# Designing an antibody Fv against a bacterial HicB-like antitoxin

The target is a bacterial HicB-like antitoxin, with the sequence: MSPKTLRLGYVSLPFDKIMNMIYWKSDKFWLGRFIEHPDIMTQGETIEELEKNLKDAFEVFLIYSITTR

The starting Fv, numbered sequentially along each chain, is: VH: EVQLEESGPELVRPGTSVKISCKASGYVFSVSIMGWVKQRPGHGFEWIGDIYPPTGRTTNNEKFRGKAILTADTSSSTAYMQLSSLTSEDSAVYFCARLAYSTHALAYWGQGTSVTVSS VL: DIVLTQAAFSNPVTLGASASISCRSSKSLTSPLGRKLFYWYLQKPGQSPQLLIYQASKRFSGAPDRFSGSGSGTDFTLRISRVEAEDVGVYYCAQRGRQSLTFGGGTKLEIK

A model of the two together, with the target as the first chain:
Amino acid sequence: MSPKTLRLGYVSLPFDKIMNMIYWKSDKFWLGRFIEHPDIMTQGETIEELEKNLKDAFEVFLIYSITTR
Amino acid sequence: EVQLEESGPELVRPGTSVKISCKASGYVFSVSIMGWVKQRPGHGFEWIGDIYPPTGRTTNNEKFRGKAILTADTSSSTAYMQLSSLTSEDSAVYFCARLAYSTHALAYWGQGTSVTVSS
Amino acid sequence: DIVLTQAAFSNPVTLGASASISCRSSKSLTSPLGRKLFYWYLQKPGQSPQLLIYQASKRFSGAPDRFSGSGSGTDFTLRISRVEAEDVGVYYCAQRGRQSLTFGGGTKLEIK
């Protein structure tokens, strides 16, 4: 298995909130997850797309996390 | 491109179970929500539930509690739905669909699996 | 629970004319962060549904620009300018709430 090179970044969220992400290249895609919410993970073809997708995933996860048990 | 390939048509007897597969490609299956939807003539579309493969958590329509069980196998990029205690009311076309986070919607759909429950 | 109501048939239209399809929600649609989680899908004969509009008014990738969505509160409309033969099918509105995804009954677009 090739070693993963983990990278640190951040994602700006609404209401001036900033969350930290860990991200890495996997095959053809960038993968990433929030440090503060490690269950929230997604992908992008570019790092910029990954950041946007993480922001959108956080909003979707709010819907499910508030209502799921 | 995102592709969802569902398993082939099923002709089954009442009281049995069936397991439908949905194989994904063109995206990272292990980080994407997958939904399941039932379509019958005269009843439109009914949402069955969603599964989030990283945690295995599901959000289920109460109408399908005890009827449908959603699972995922990240190693094969395949989602499954098992329908139990089949009756004629379960005869329908069943779709898997990937949620696109940017839309908060089921945006990419499989071709559908026809299930016919016949005595 | 929210019920989405659509007429089963649109008024028949001629090719090249405009069409409108309406959807009424039983409750005013609100969501966290102010997003309208309201959608339009097209199911062409023999095909899977395709997402056309999200957030009530935004076109999804691949949707022709002659499709537009509008509405707020309980009343939503899909407009199709310059109807083409490929637009034939059943149009469904949908909404997402907490632990729910609800579809309207569908409106069949007919061409004279």

All structures and verdicts on binding here come from computation, and none from experiment.

1. The first candidate has phenylalanine in place of heavy-chain Tyr27, which grazes target Phe29 and Gln43, and aspartate in place of heavy-chain Tyr52. Tyr52 hydrogen-bonds to the backbone of target Asp39 and Met41 and rests against Asp39 and Phe61. The candidate scores below the parent sequence and yields no reliable binding geometry. Trading an aromatic ring for a negative charge near target Asp39 is a plausible cause, although the two mutations are not separated.

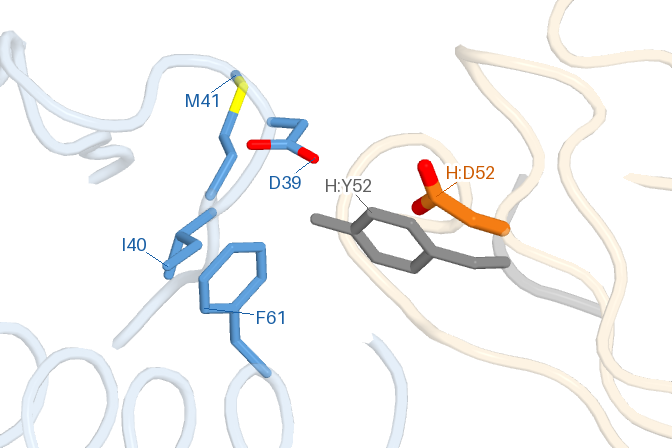
Aspartate in place of heavy-chain Tyr52 near target Asp39, Ile40, Met41 and Phe61, with the old side chain gray, the new one orange and target residues blue. The close-ups each come from a single predicted structure, whose polar contacts are dashed; a bond that most other predictions lack is treated as absent in the text.

2. Threonine is tried in place of light-chain Ser100, which has no consistent contact with the target. The modelled interface is essentially unchanged, and the parent sequence stays. Threonine makes no steady contact either, so its extra methyl group probably has little to act on.

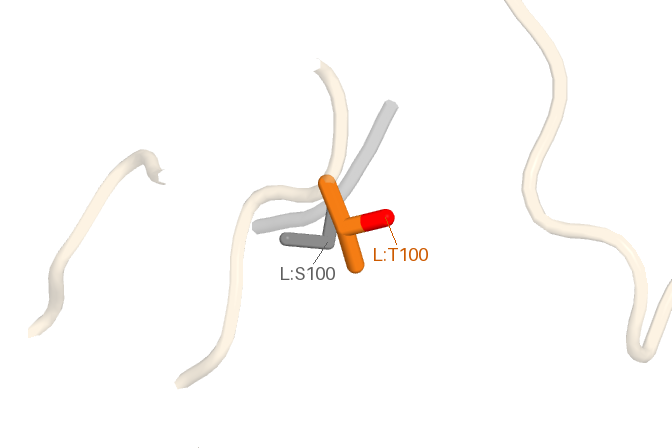
Threonine in place of light-chain Ser100, with no target residue close enough to draw.

3. This candidate carries phenylalanine in place of heavy-chain Ile33, a CDR-H1 residue lying against target Tyr64. It scores level with the parent sequence and is not kept. The ring reaches target Val60, Phe61, Tyr64 and Ile66, yet the wider contact brings no predicted gain, for reasons the contacts do not reveal.

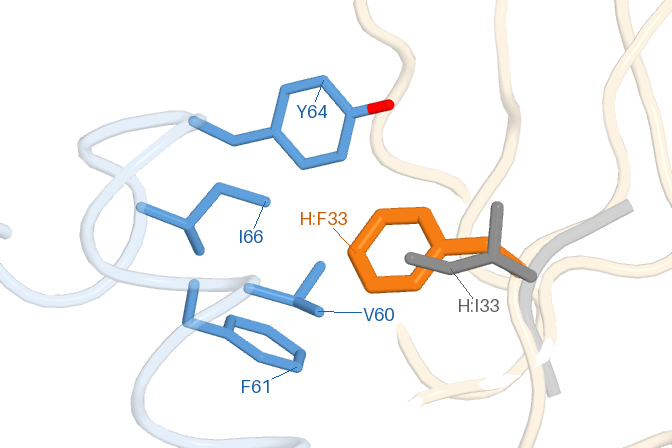
Phenylalanine in place of heavy-chain Ile33, with target Val60, Phe61, Tyr64 and Ile66.

4. Tyrosine in place of heavy-chain Pro54 is paired with glycine in place of light-chain Gln99. Neither original residue touches the target consistently. The modelled interface improves greatly, and the candidate becomes the parent sequence. Tyr54 lies against target Asp39 and Met41, while Gly99 only brushes target Ile63 and Tyr64. Heavy-chain Tyr52 gives up its contacts with Asp39, and heavy-chain His104 gains packing and a hydrogen bond with target Asp56. The new ring probably covers unused surface, but the glycine may also contribute.

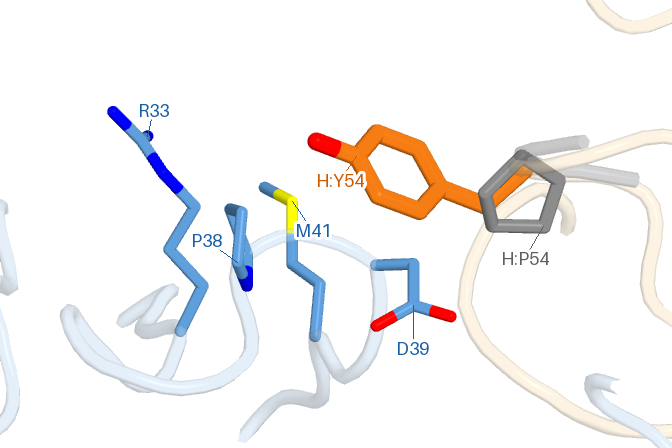
Tyrosine in place of heavy-chain Pro54, with target Arg33, Pro38, Asp39 and Met41.

5. The heavy chain receives methionine in place of Arg57, which has no steady target contact, and asparagine in place of Tyr101, which sits against target Thr42, Asp56, Ala57 and Val60. The pair is predicted to destabilize the complex and is dropped. Met57 finds no lasting partner. Asn101 hydrogen-bonds to Thr42 and still meets Asp56 and Ala57, but loses Val60, and heavy-chain His104 lets go of Asp56. A small polar group seems a poor substitute for a ring on this partly hydrophobic surface.

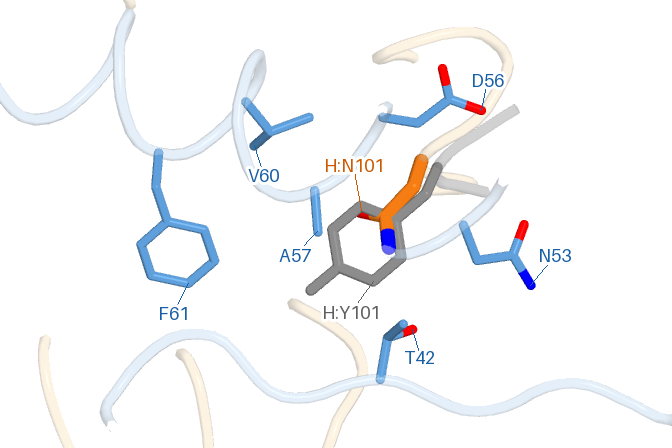
Asparagine in place of heavy-chain Tyr101, with target Thr42, Asn53, Asp56, Ala57, Val60 and Phe61.

6. Glycine in place of heavy-chain Val28 comes with alanine in place of light-chain Gly97. Val28 nestles against target Phe29, Leu31 and Gln43 and hydrogen-bonds to Gln43 through its backbone, while Gly97 skims target Ile63. The candidate scores far below the parent sequence. Gly28 keeps only the hydrogen bond, and Ala97 still just skims Ile63. Lost packing on the target's strands is the likeliest explanation, though the alanine may add to the cost.

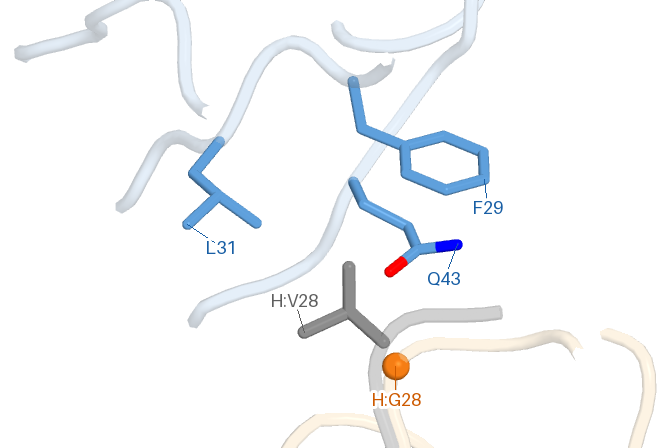
Glycine in place of heavy-chain Val28, with target Phe29, Leu31 and Gln43.

7. This candidate has arginine in place of heavy-chain Leu99, which contacts target Val60 and Tyr64, and glutamate in place of light-chain Arg35, which forms salt bridges with target Asp56 and Glu59. The modelled interface deteriorates severely, leaving no dependable pose. Either mutation could be responsible, since one brings a charge to a hydrophobic patch and the other points an acid at two acids.

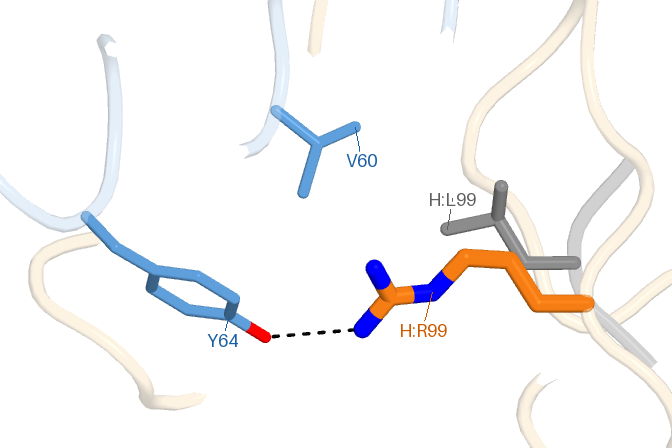
Arginine in place of heavy-chain Leu99, with target Val60 and Tyr64.

8. The sole mutation is phenylalanine in place of heavy-chain Tyr101, the CDR-H3 residue against target Thr42, Asp56, Ala57 and Val60. It is predicted to stabilize the complex and enters the parent sequence. The ring keeps those partners and adds target Phe61, and heavy-chain Tyr54 gains a hydrogen bond to the backbone of target Pro38. The gain comes even though heavy-chain His104 leaves target Asp56 and light-chain Arg96 loses its hydrogen bond to target Tyr64. Without a hydroxyl to bury, the ring probably settles more readily against the helix.

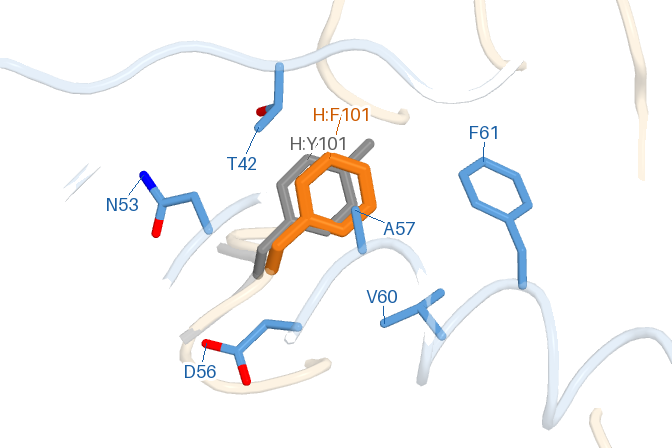
Phenylalanine in place of heavy-chain Tyr101, with target Thr42, Asn53, Asp56, Ala57, Val60 and Phe61.

9. Glutamate in place of heavy-chain Ala100 is combined with threonine in place of light-chain Ser100, both at positions without steady target contact. The candidate scores above the parent sequence, and both mutations are carried forward. Neither new residue engages the target. Heavy-chain His104 and light-chain Pro32 now meet target Ile63, while light-chain Leu37 leaves it and His104 leaves target Glu59. The effect may be indirect, through loop positioning. Threonine alone was neutral in an earlier parent sequence, which hints at the glutamate without proving its role.

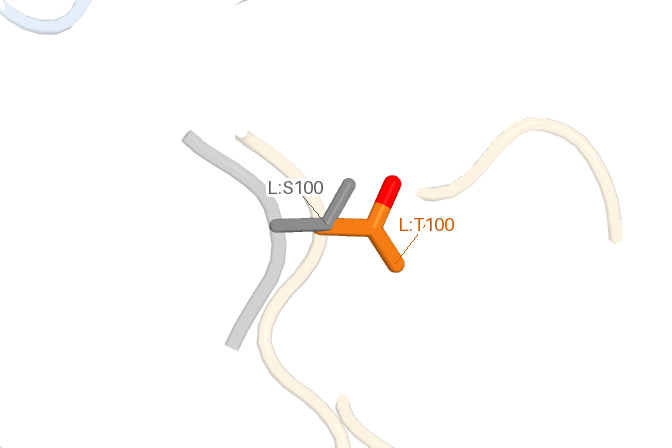
Threonine in place of light-chain Ser100, with no target residue within drawing range.

10. CDR-H2 takes asparagine in place of heavy-chain Tyr52 and phenylalanine in place of heavy-chain Tyr54. Tyr52 hydrogen-bonds to the backbone of target Met41 and leans on Phe61, while Tyr54 bonds to the backbone of target Pro38 and covers Asp39 and Met41. A large destabilization of the complex is predicted. Asn52 only grazes Asp39 and Phe61, and Phe54 retains its packing but has no hydroxyl. Losing both hydrogen bonds along with the ring at position 52 probably accounts for the decline.

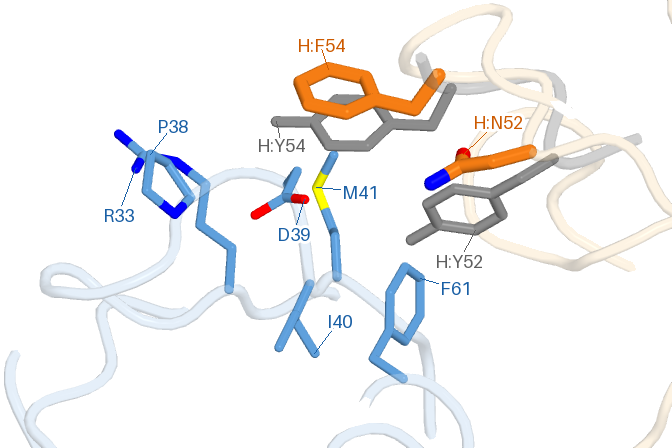
Phenylalanine in place of heavy-chain Tyr54 and asparagine in place of heavy-chain Tyr52, with target Arg33, Pro38, Asp39, Ile40, Met41 and Phe61.

11. Lysine is tried in place of heavy-chain Phe101, which touches target Thr42, Asp56, Ala57, Val60 and Phe61. The candidate scores far below the parent sequence, and its placement on the target becomes uncertain. Although Asp56 offers a nearby opposite charge, the site appears to need a broad nonpolar face that lysine cannot supply.

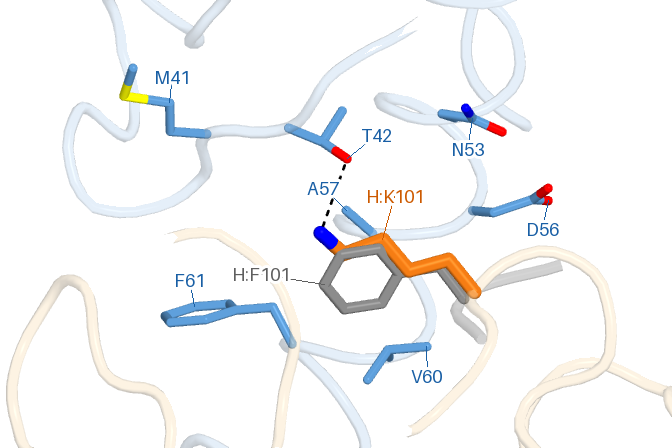
Lysine in place of heavy-chain Phe101, with target Met41, Thr42, Asn53, Asp56, Ala57, Val60 and Phe61.

12. The heavy chain gets arginine in place of Gly26, which lightly touches target Phe29, and leucine in place of Tyr52, the partner of target Phe61 and the Met41 backbone. The modelled interface deteriorates sharply. Arg26 stays marginal, and Leu52 keeps Phe61 but cannot make the hydrogen bond. Heavy-chain His104 and light-chain Leu33 also lose target Ile63. Hydrophobic contact alone seems insufficient at position 52, though the arginine may share the blame.

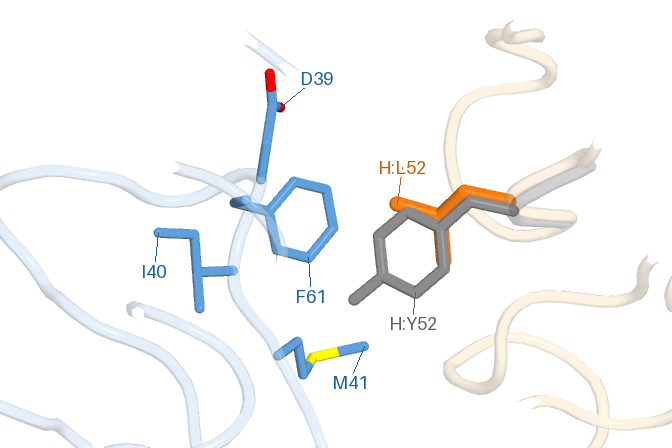
Leucine in place of heavy-chain Tyr52, with target Asp39, Ile40, Met41 and Phe61.

13. This candidate has isoleucine in place of light-chain Gly97, which now just brushes target Thr67. It scores below the parent sequence. Ile97 makes only glancing contact with target Ile63, which heavy-chain His104 and light-chain Pro32 both lose, while other contacts shift in both directions. CDR-L3 may need glycine's small size or flexibility here, as would also fit the earlier alanine candidate.

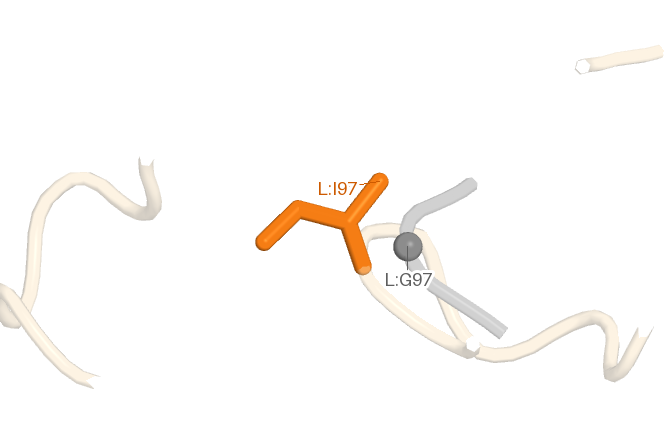
Isoleucine in place of light-chain Gly97, with no target residue near enough to be shown.

14. Leucine is introduced in place of heavy-chain Tyr54, whose ring covers target Asp39 and Met41 and whose hydrogen bond goes to the Pro38 backbone. The mutation is predicted to destabilize the complex. Leu54 holds only Met41, and some packing on target Gln43 and Ile63 disappears elsewhere. This single change suggests that tyrosine's reach and hydroxyl suit the target loop better than aliphatic bulk does.

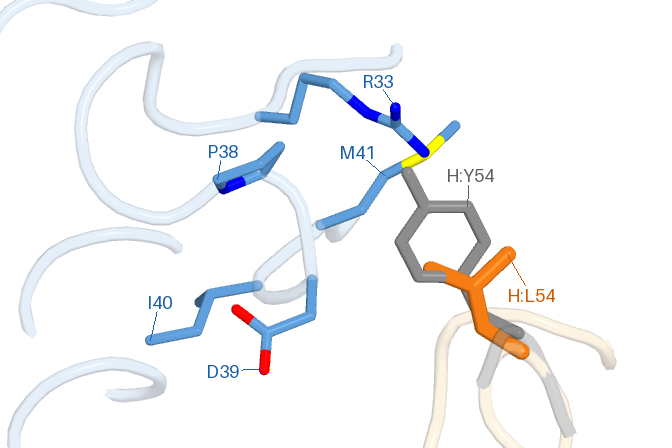
Leucine in place of heavy-chain Tyr54, with target Arg33, Pro38, Asp39, Ile40 and Met41.

15. Isoleucine is tried in place of light-chain Arg96, which in the current parent sequence both packs against target Tyr64 and hydrogen-bonds to it. The modelled interface deteriorates. Ile96 has no steady target contact, probably because it is too short to reach Tyr64 and lacks a polar tip.

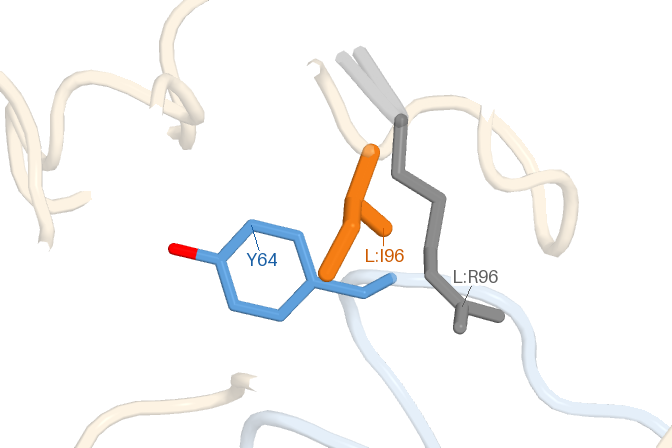
Isoleucine in place of light-chain Arg96, with target Tyr64.

16. The heavy chain carries lysine in place of Arg98, which grazes target Gln43, and methionine in place of Ser102, which grazes target Lys52 and Asp56. The candidate falls below the parent sequence in score. Lys98 has no lasting contact, and Met102 only skims Asp56. Such slight contacts explain little, though CDR-H3 may shift, since heavy-chain His104 trades target Ile63 for Asp56.

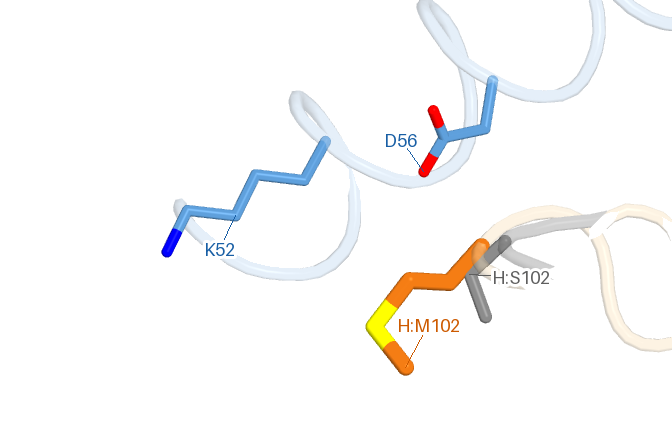
Methionine in place of heavy-chain Ser102, with target Lys52 and Asp56.

17. Tyrosine in place of heavy-chain Phe101 accompanies lysine in place of light-chain Arg35. Phe101 contacts target Thr42, Asp56, Ala57, Val60 and Phe61, while Arg35 forms a salt bridge with target Glu59 and lies against Ile63. Together the mutations are predicted to destabilize the complex strongly. Tyr101 loses Thr42, and heavy-chain Tyr54 loses its bond to target Pro38. Lys35 pairs with both Asp56 and Glu59 but leaves Ile63. Restoring the hydroxyl probably undoes the gain of candidate 8, and the lysine may cost more despite its salt bridges.

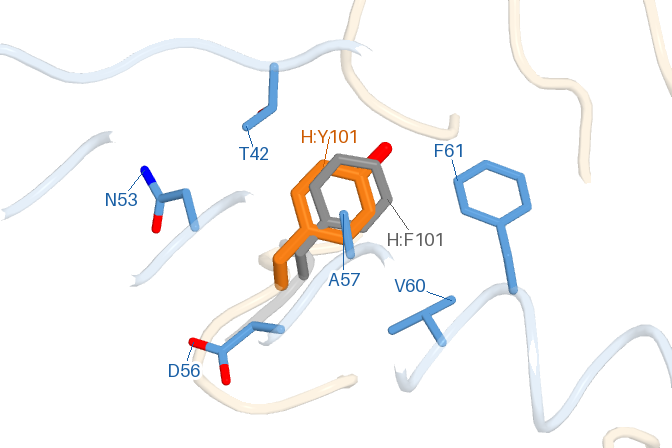
Tyrosine in place of heavy-chain Phe101, with target Thr42, Asn53, Asp56, Ala57, Val60 and Phe61.

18. The light chain takes phenylalanine in place of Arg96, the hydrogen-bonding and packing partner of target Tyr64, and aspartate in place of Gly99, which brushes target Thr67. This candidate scores below the parent sequence. Phe96 spreads over target Val60, Ile63 and Tyr64 without a hydrogen bond, and Asp99 remains marginal. Heavy-chain His104 and light-chain Pro32 and Leu33 all lose Ile63. The added packing apparently fails to repay these losses, though the aspartate's share is unknown.

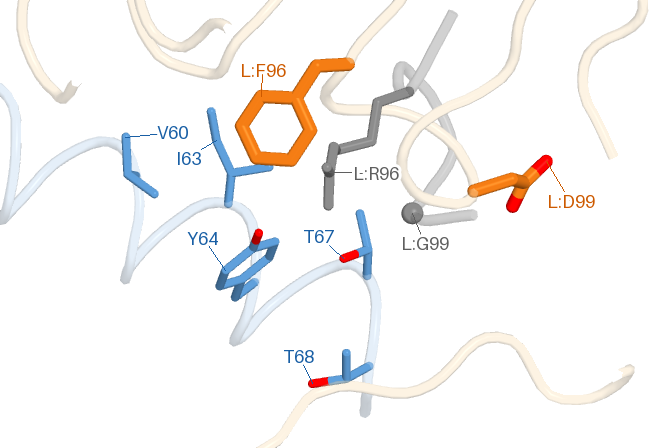
Phenylalanine in place of light-chain Arg96 and aspartate in place of light-chain Gly99, with target Val60, Ile63, Tyr64, Thr67 and Thr68.

Candidate 9 is the best overall and scores far above the starting design, with a confidently predicted interface. It carries heavy-chain Tyr54, Glu100 and Phe101 and light-chain Gly99 and Thr100.

Its sequence is: VH: EVQLEESGPELVRPGTSVKISCKASGYVFSVSIMGWVKQRPGHGFEWIGDIYPYTGRTTNNEKFRGKAILTADTSSSTAYMQLSSLTSEDSAVYFCARLEFSTHALAYWGQGTSVTVSS VL: DIVLTQAAFSNPVTLGASASISCRSSKSLTSPLGRKLFYWYLQKPGQSPQLLIYQASKRFSGAPDRFSGSGSGTDFTLRISRVEAEDVGVYYCAQRGRGTLTFGGGTKLEIK

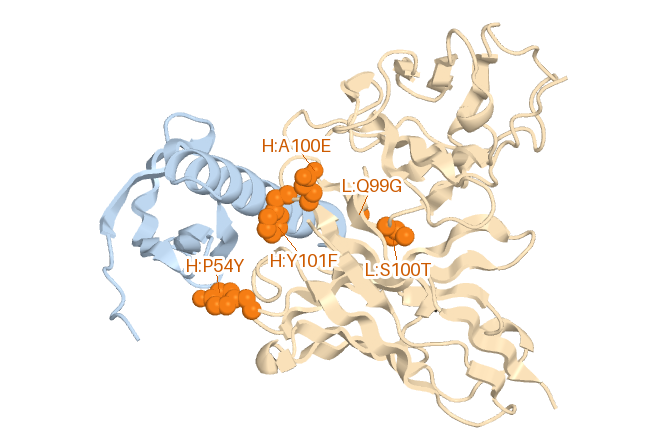
The whole final complex, with the target pale blue, the binder pale orange and side chains that differ from the start as orange spheres.

The predictions favor a binder that spans the target's helix and the neighboring loop and strands. The patch around target Ala57, Val60 and Phe61 suits a nonpolar ring, heavy-chain Phe101. The backbone of target Pro38 and Met41 suits rings that can also hydrogen-bond, heavy-chain Tyr54 and Tyr52. Hydrophobic heavy-chain Val28 covers target Phe29 and Leu31. Arginine is favored at light-chain 96, beside target Tyr64, and probably at light-chain 35, where it joins a salt bridge to target Glu59 with packing on Ile63.

The predictions weigh against polar or charged side chains at heavy-chain 101, replacing either of those tyrosines, and bulk at light-chain 97. On evidence from paired mutations, they also discourage glycine at heavy-chain 28, charge at heavy-chain 99 and acids facing the target's acidic residues. Extra contacts alone do not ensure a predicted gain.